# Minibinder mutations against an ATP-cone domain-containing protein

The target is an ATP-cone domain-containing protein.

Target sequence: MSEGHPNRPTIDVIKRGKRPSEEFDPTKLHHSIMATCLSIRTPEGQADDIAKSVTLGVMSWCETRPEITTNDIRHRATQLLQKLHTDAAFVYQHHKTIM

Starting binder: NEKEVKRLIKELKEILEEMEEVIKEIEEKEDKSLIDYYMLYVLKRDVKEVKKLIEALENGISSDEILRNSKRIIESNINLIKIYEEIQ

A model of the two together, with the target as the first chain:
């Protein structure tokens, strides 16, 4: 039974050490970016636009790489966010890692 | 104001048609990527909002917030679809 991997594609996030890999969840990344933008009073619509752009960019970047750590995702999201909202990128960089 | 509302209704209907076309194309794919599933999530959410905005505007409800949201969601989904197509 392939219950943990039925018909849905996944991108596995590899944590260093003996921990099992975790699936990357783009919706969680979207909401993390949105929450970051809202925390510094970015209008909700703009925050959503930024979250979509960053999330899609991270996902496109991940498709060319079979091994991705949580830090890699955070770093790439920060880079993309930096181009769109410098203050949000700083705040996001210091948040807990989101998948 | 009446001219802008009519223009926004037209633009909202145009982007709605494009969004629904992309949704249909993705739903018909046999092997969907993770990007495809994310696109379905955001497009289906935004289709609901676009339909609400069209209904409000057609019923004469055109607060500043509704006008701003209409302009924002049009531009947002034009850009989103453009990025998606470039990735393909």

All structures and outcomes here are computed, and none rests on a binding measurement.

## The hydrophobic patch and the middle of helix 2

The first step is I87→M, at the end of the binder's helix 3, where isoleucine rests against target L56 and S60. The mutation is predicted to be neutral, so the starting design remains the current lead. Methionine touches the same residues, suggesting that either nonpolar side chain can cover this spot.

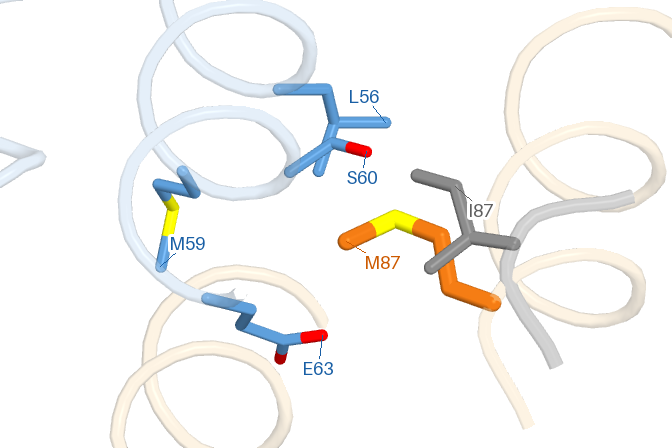
I87→M beside target L56, M59, S60 and E63, with the old side chain gray, the new one orange and target residues blue. Each close-up shows one of several predicted models, with close polar atoms joined by dashes; the text counts only contacts that most of the models share.

Next comes S33→T + V42→A, in a binder loop and helix 2 respectively. Neither original residue touches the target consistently. Predicted binding is stronger, and the pair enters the current lead. T33 still makes no lasting contact, but A42 sits against target K52, and binder R45 is no longer close to that lysine's like charge. The smaller side chain may make room for K52, though this step does not separate the mutations.

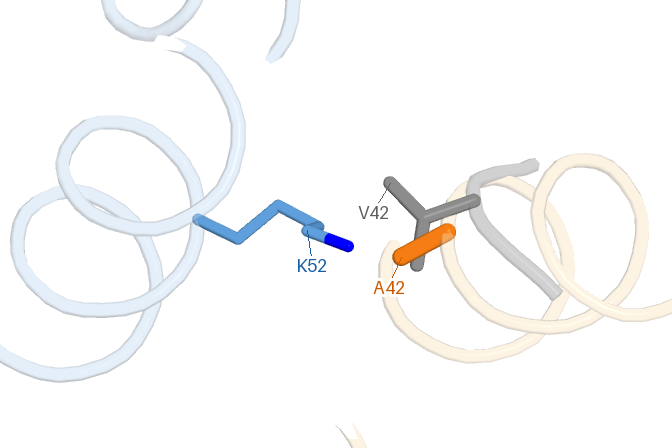
V42→A with target K52.

Y38→F removes the hydroxyl from a helix 2 tyrosine that lies against target P26, T55 and M59 and hydrogen-bonds to H30. This is predicted to be strongly deleterious and is discarded. Phenylalanine touches target H30, K52, T55, L56 and M59, but loses P26 and cannot form the hydrogen bond. The hydroxyl probably both satisfies H30 and positions the ring.

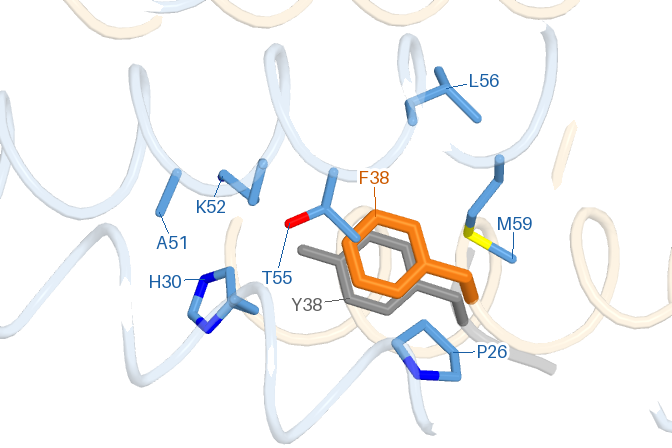
Y38→F among target P26, H30, K52, T55, L56 and M59.

R45→S shortens a helix 2 residue that forms a salt bridge with target D48. The change is predicted to be beneficial and joins the current lead. S45 hydrogen-bonds to target K52, as does the backbone of binder A42, while target L56 now contacts binder Y38 instead of M39. Accommodating the lysine with a small, uncharged partner appears to be worth more than the salt bridge.

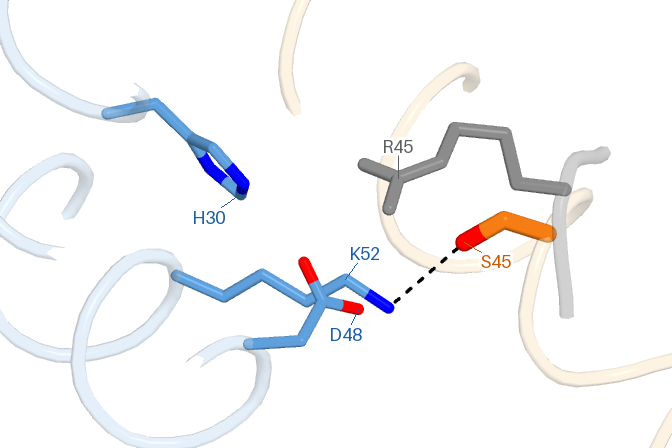
R45→S near target H30, D48 and K52.

L34→V + Y41→E + Y84→K alters both contacting helices. In helix 2, L34 nestles among target P9, I11, P26 and M59, and Y41 grazes H30; in helix 3, Y84 brushes target L56. Predicted binding is much weaker, so none is kept. V34 gains target T10 but loses P26, E41 has no regular partner, and K84 stays peripheral. Binder S45 also loses its bond to K52. Valine's shorter reach may contribute, but the effects are entangled.

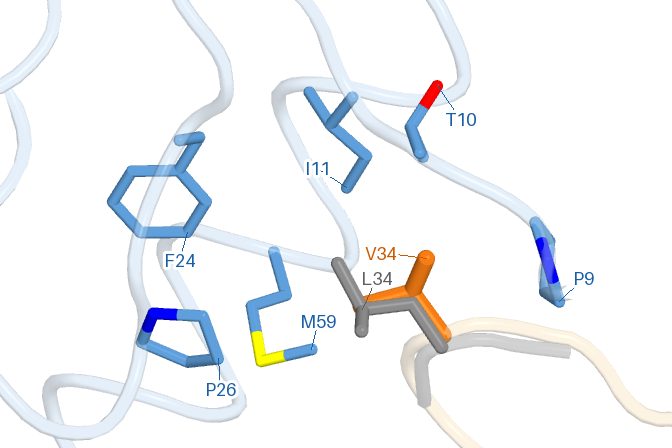
L34→V with target P9, T10, I11, F24, P26 and M59.

A42→L enlarges the alanine that touches target K52 and accepts its hydrogen bond through the backbone. The mutation is predicted to be highly deleterious, and alanine stays. Leucine still touches K52, but the lysine's bonds to the binder backbone and to S45 disappear. The added bulk probably pushes K52 away from these partners.

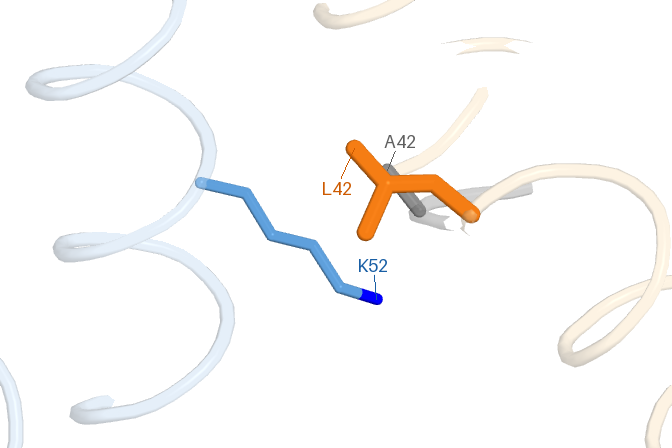
A42→L beside target K52.

## Helix 3 and the target's G45–D49 stretch

R72→P replaces a helix 3 arginine that lies along target G45, Q46 and D49, hydrogen-bonding to the G45 backbone and forming a salt bridge with D49. Predicted binding becomes far weaker, and the current lead is unchanged. Proline only skims G45, and binder A42 and S45 lose their hold on target K52. Removing arginine's polar contacts is a likely cause, and proline, which lacks a backbone NH, may also distort the helix.

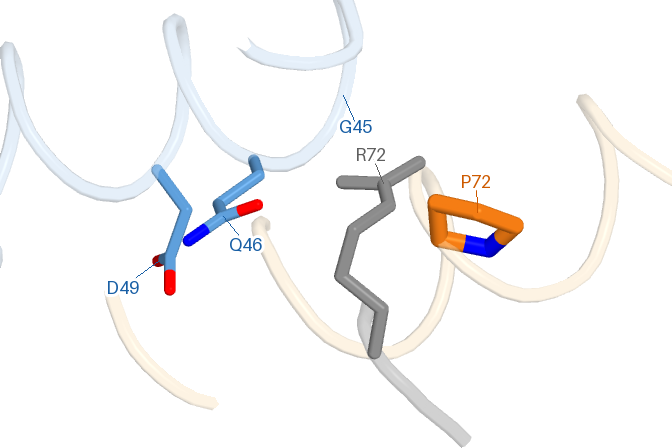
R72→P with target G45, Q46 and D49.

L34→F + R72→L + L80→I changes that arginine, the leucine beside target P9, I11, P26 and M59, and helix 3's L80, which leans on target K52. The combination is predicted to be very deleterious and is dropped. The binder shifts: F34 lies against target E23, F24 and D25, I80 meets L56, and L72 has no stable contact. An oversized ring at position 34 and the loss of arginine's charge could each unsettle the original placement.

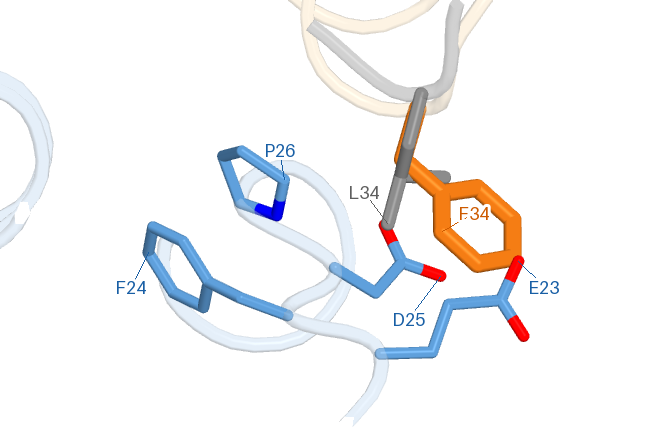
L34→F near target E23, F24, D25 and P26, with the old binder laid onto the new pose.

## Helix 2 opposite target H30 and K52

A42→K + Y84→Q swaps the alanine next to target K52 and the tyrosine at the fringe of target L56. Predicted binding is much weaker, and the pair is set aside. The complex cannot be modelled reliably, so new contacts are unknown. A long, positive side chain beside K52 could plausibly cause both crowding and repulsion.

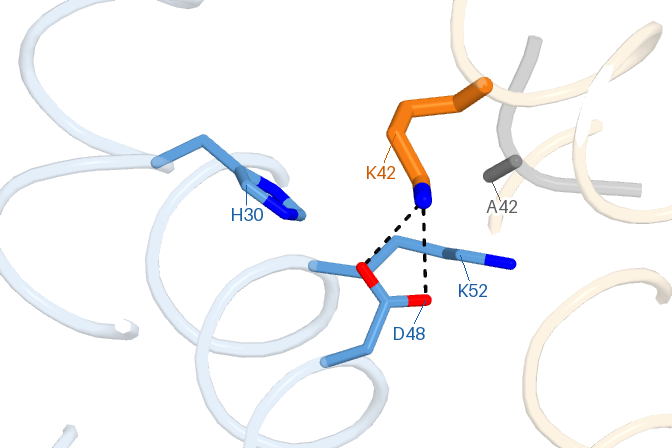
A42→K with target H30, D48 and K52.

Y38→L + A42→V again changes the alanine beside K52, along with the tyrosine that now contacts target P26, K52, T55, L56 and M59 and bonds to H30. These mutations are predicted to be severely deleterious and are not retained. No dependable binding arrangement emerges. Leucine cannot supply the hydrogen bond and valine restores bulk near K52, so either may be responsible.

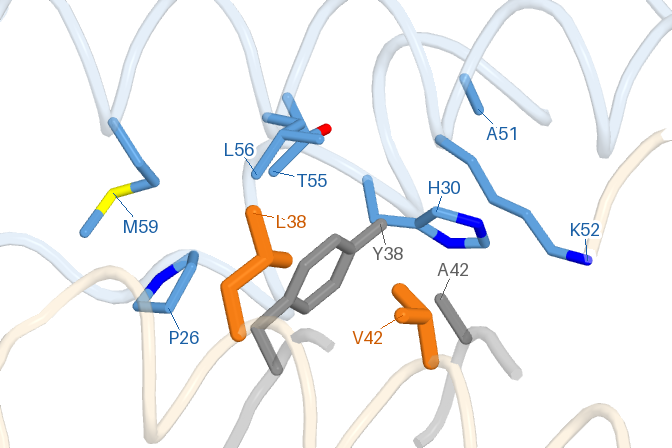
Y38→L + A42→V with target residues including P26, H30, K52, T55 and M59.

In I35→N + Y38→D + S76→P, the same tyrosine changes together with helix 2's I35, which touches target M59 and E63, and helix 3's S76, which hydrogen-bonds to target D49. Predicted binding is far weaker, leaving the current lead in place. The binder's position is too uncertain to assign contacts. Small polar residues probably cover the M59 patch poorly, and proline may disrupt helix 3.

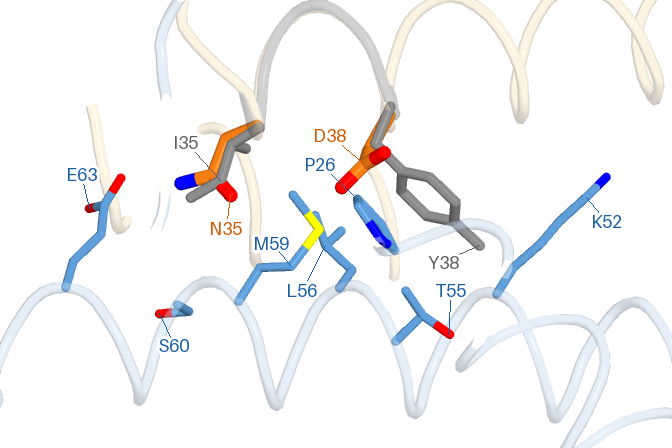
Y38→D + I35→N near target P26, T55, L56, M59 and E63, with the variant laid onto the earlier design's pose.

Y41→I + A42→E + D46→Y falls entirely within helix 2. Y41 lightly touches target H30, A42 adjoins K52, and D46 forms a salt bridge with K52 while sitting near the like charges of target D48 and D49. The set is predicted to be strongly deleterious and is rejected. E42 forms its own salt bridge with K52, and Y46 touches K52 and bonds to D49, but I41 lacks a consistent contact. The lysine's hydrogen bonds to the binder backbone and S45 are gone, suggesting that complementary charge cannot make up for crowding.

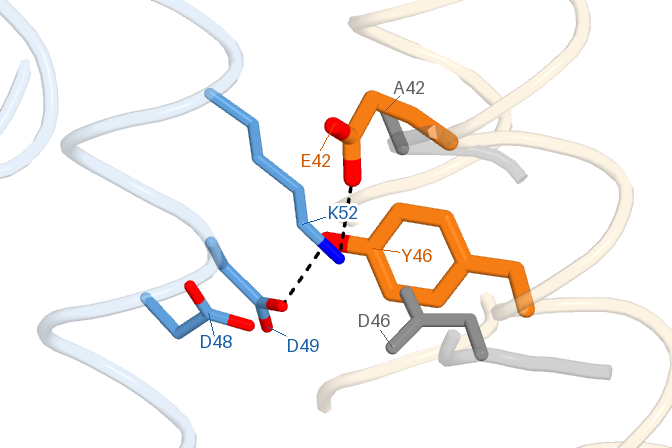
D46→Y + A42→E with target D48, D49 and K52.

A42→T puts a modestly larger, polar residue in place of the alanine against target K52. Predicted binding is again much weaker, so A42 is retained. Threonine touches K52, but the same hydrogen bonds vanish, and binder L34 and Y37 lose target I11 and P9 respectively. Together with the leucine result, this points to size as the constraint, regardless of polarity.

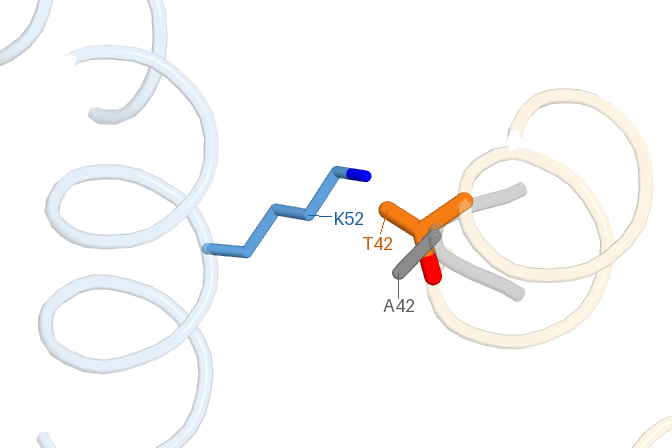
A42→T beside target K52.

Y38→W + Y41→H + A42→Q replaces the tyrosine bonded to target H30, the tyrosine grazing it, and the alanine at K52. The predicted effect is heavily deleterious, and the current lead stands. W38 covers the same target surface as tyrosine without the H30 bond, and H41 finds no lasting partner. Q42 touches K52, whose hydrogen bonds to the backbone and S45 are lost. This fits the earlier results at positions 38 and 42, without showing which matters more.

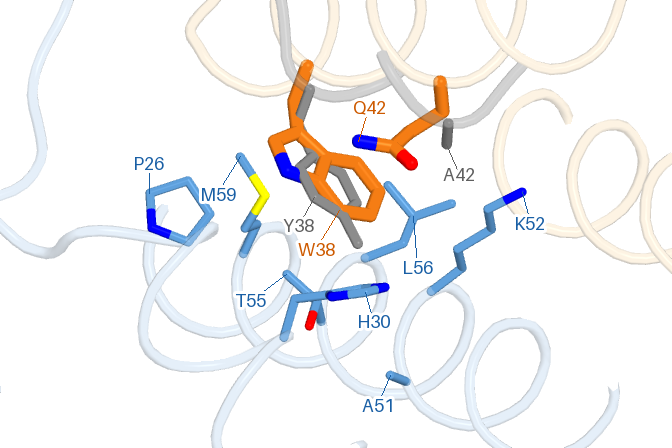
Y38→W + A42→Q among target P26, H30, K52, T55, L56 and M59.

## Around target S53 and the acidic pair

N79→V + Y84→H changes helix 3, where N79 hydrogen-bonds to target S53 and Y84 just reaches L56. Predicted binding is weaker, and neither mutation is adopted. Both new residues lack persistent target contacts, and binder A42 and S45 no longer bond to K52. Leaving S53 without its polar partner may account for part of the loss.

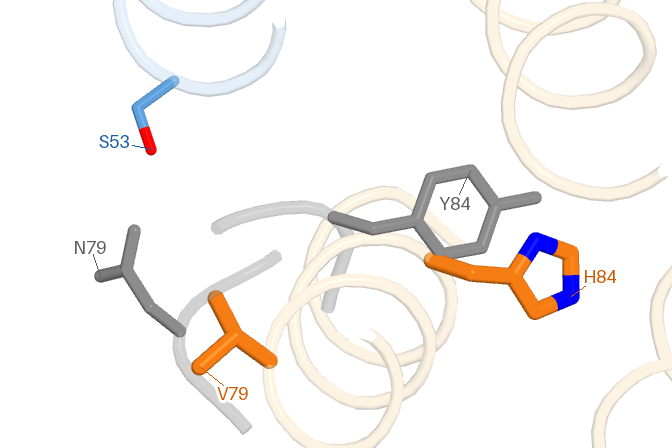
N79→V + Y84→H with target S53.

K32→P + S76→A + I83→Q combines a loop position that brushes target P9 with helix 3 residues: S76, hydrogen-bonded to target D49, and I83, resting on L56. The trio is predicted to be beneficial and is carried into the current lead. P32 remains marginal, and A76 touches D49 without a hydrogen bond. Q83 keeps the L56 contact and bonds to both the side chain and backbone of target S53. Glutamine seems suited to this partly polar surface, although a stiffer loop or alanine's preference for helices could also contribute.

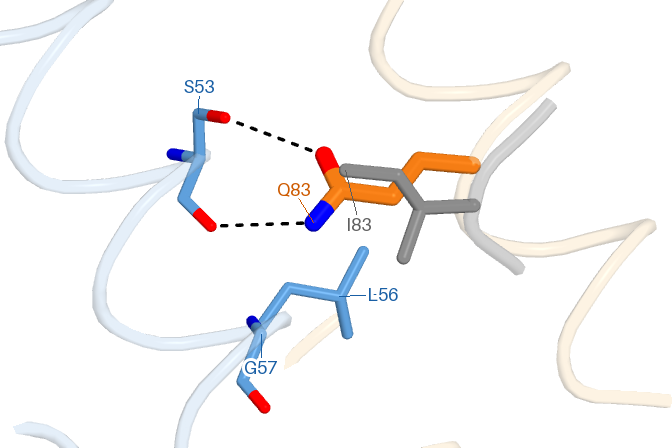
I83→Q with target S53, L56 and G57.

Y37→R + D46→N + E85→R involves helix 2's Y37, against target P9; D46, paired with target K52 near D48 and D49; and helix 3's E85, which has no regular contact. The result is predicted to be neutral, so the current lead is kept. Neither arginine engages the target consistently, while N46 hydrogen-bonds to K52. Relief from repulsion by the aspartates may offset the lost salt bridge and P9 contacts.

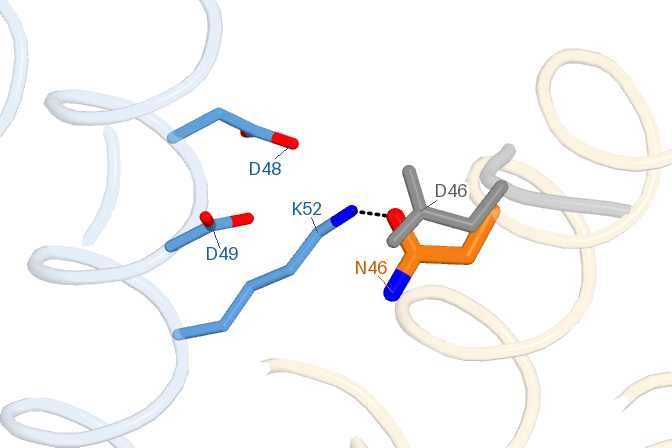
D46→N near target D48, D49 and K52.

## What the predictions favor

The best design carries K32→P + S33→T + V42→A + R45→S + S76→A + I83→Q. Its interface is modelled with confidence, and its predicted binding is much stronger than that of the starting design.

Final binder: NEKEVKRLIKELKEILEEMEEVIKEIEEKEDPTLIDYYMLYALKSDVKEVKKLIEALENGISSDEILRNSKRIIEANINLIKQYEEIQ

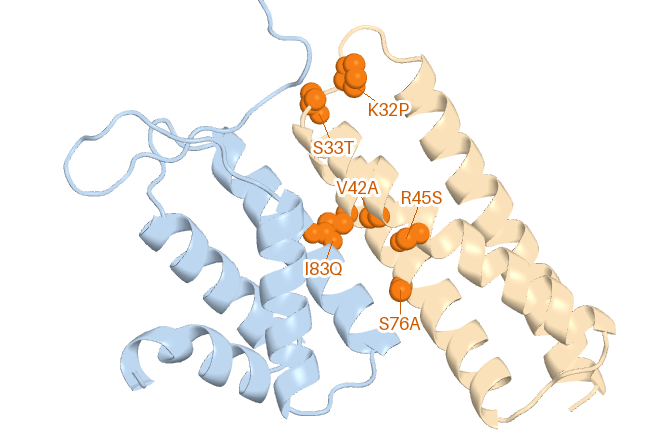
The whole final complex, with the target pale blue, the binder pale orange and side chains that differ from the start as orange spheres.

Above all, the predictions favor room and hydrogen-bond partners for target K52. Alanine at binder position 42 and serine at 45 provide both, with D46 and L80 flanking the lysine. Binder Y38 supplies a ring for the target's P26, T55 and M59 surface and a hydroxyl for H30. Nearby, binder L34 and I35 give aliphatic cover around target M59, and Y41 bonds to target H31.

On binder helix 3, the predictions favor arginine at 72 for target G45 and D49, and isoleucine or methionine at 87 for target L56 and S60. Polar partners for target S53, such as N79 and Q83, also look useful, although they were varied only alongside other mutations.

The changes to avoid, by these predictions, are anything larger than alanine at 42, loss of the tyrosine hydroxyl at 38, and proline within the contacting stretch of helix 3. Salt bridges deserve less weight than fit when they come at the expense of the hydrogen bonds around target K52.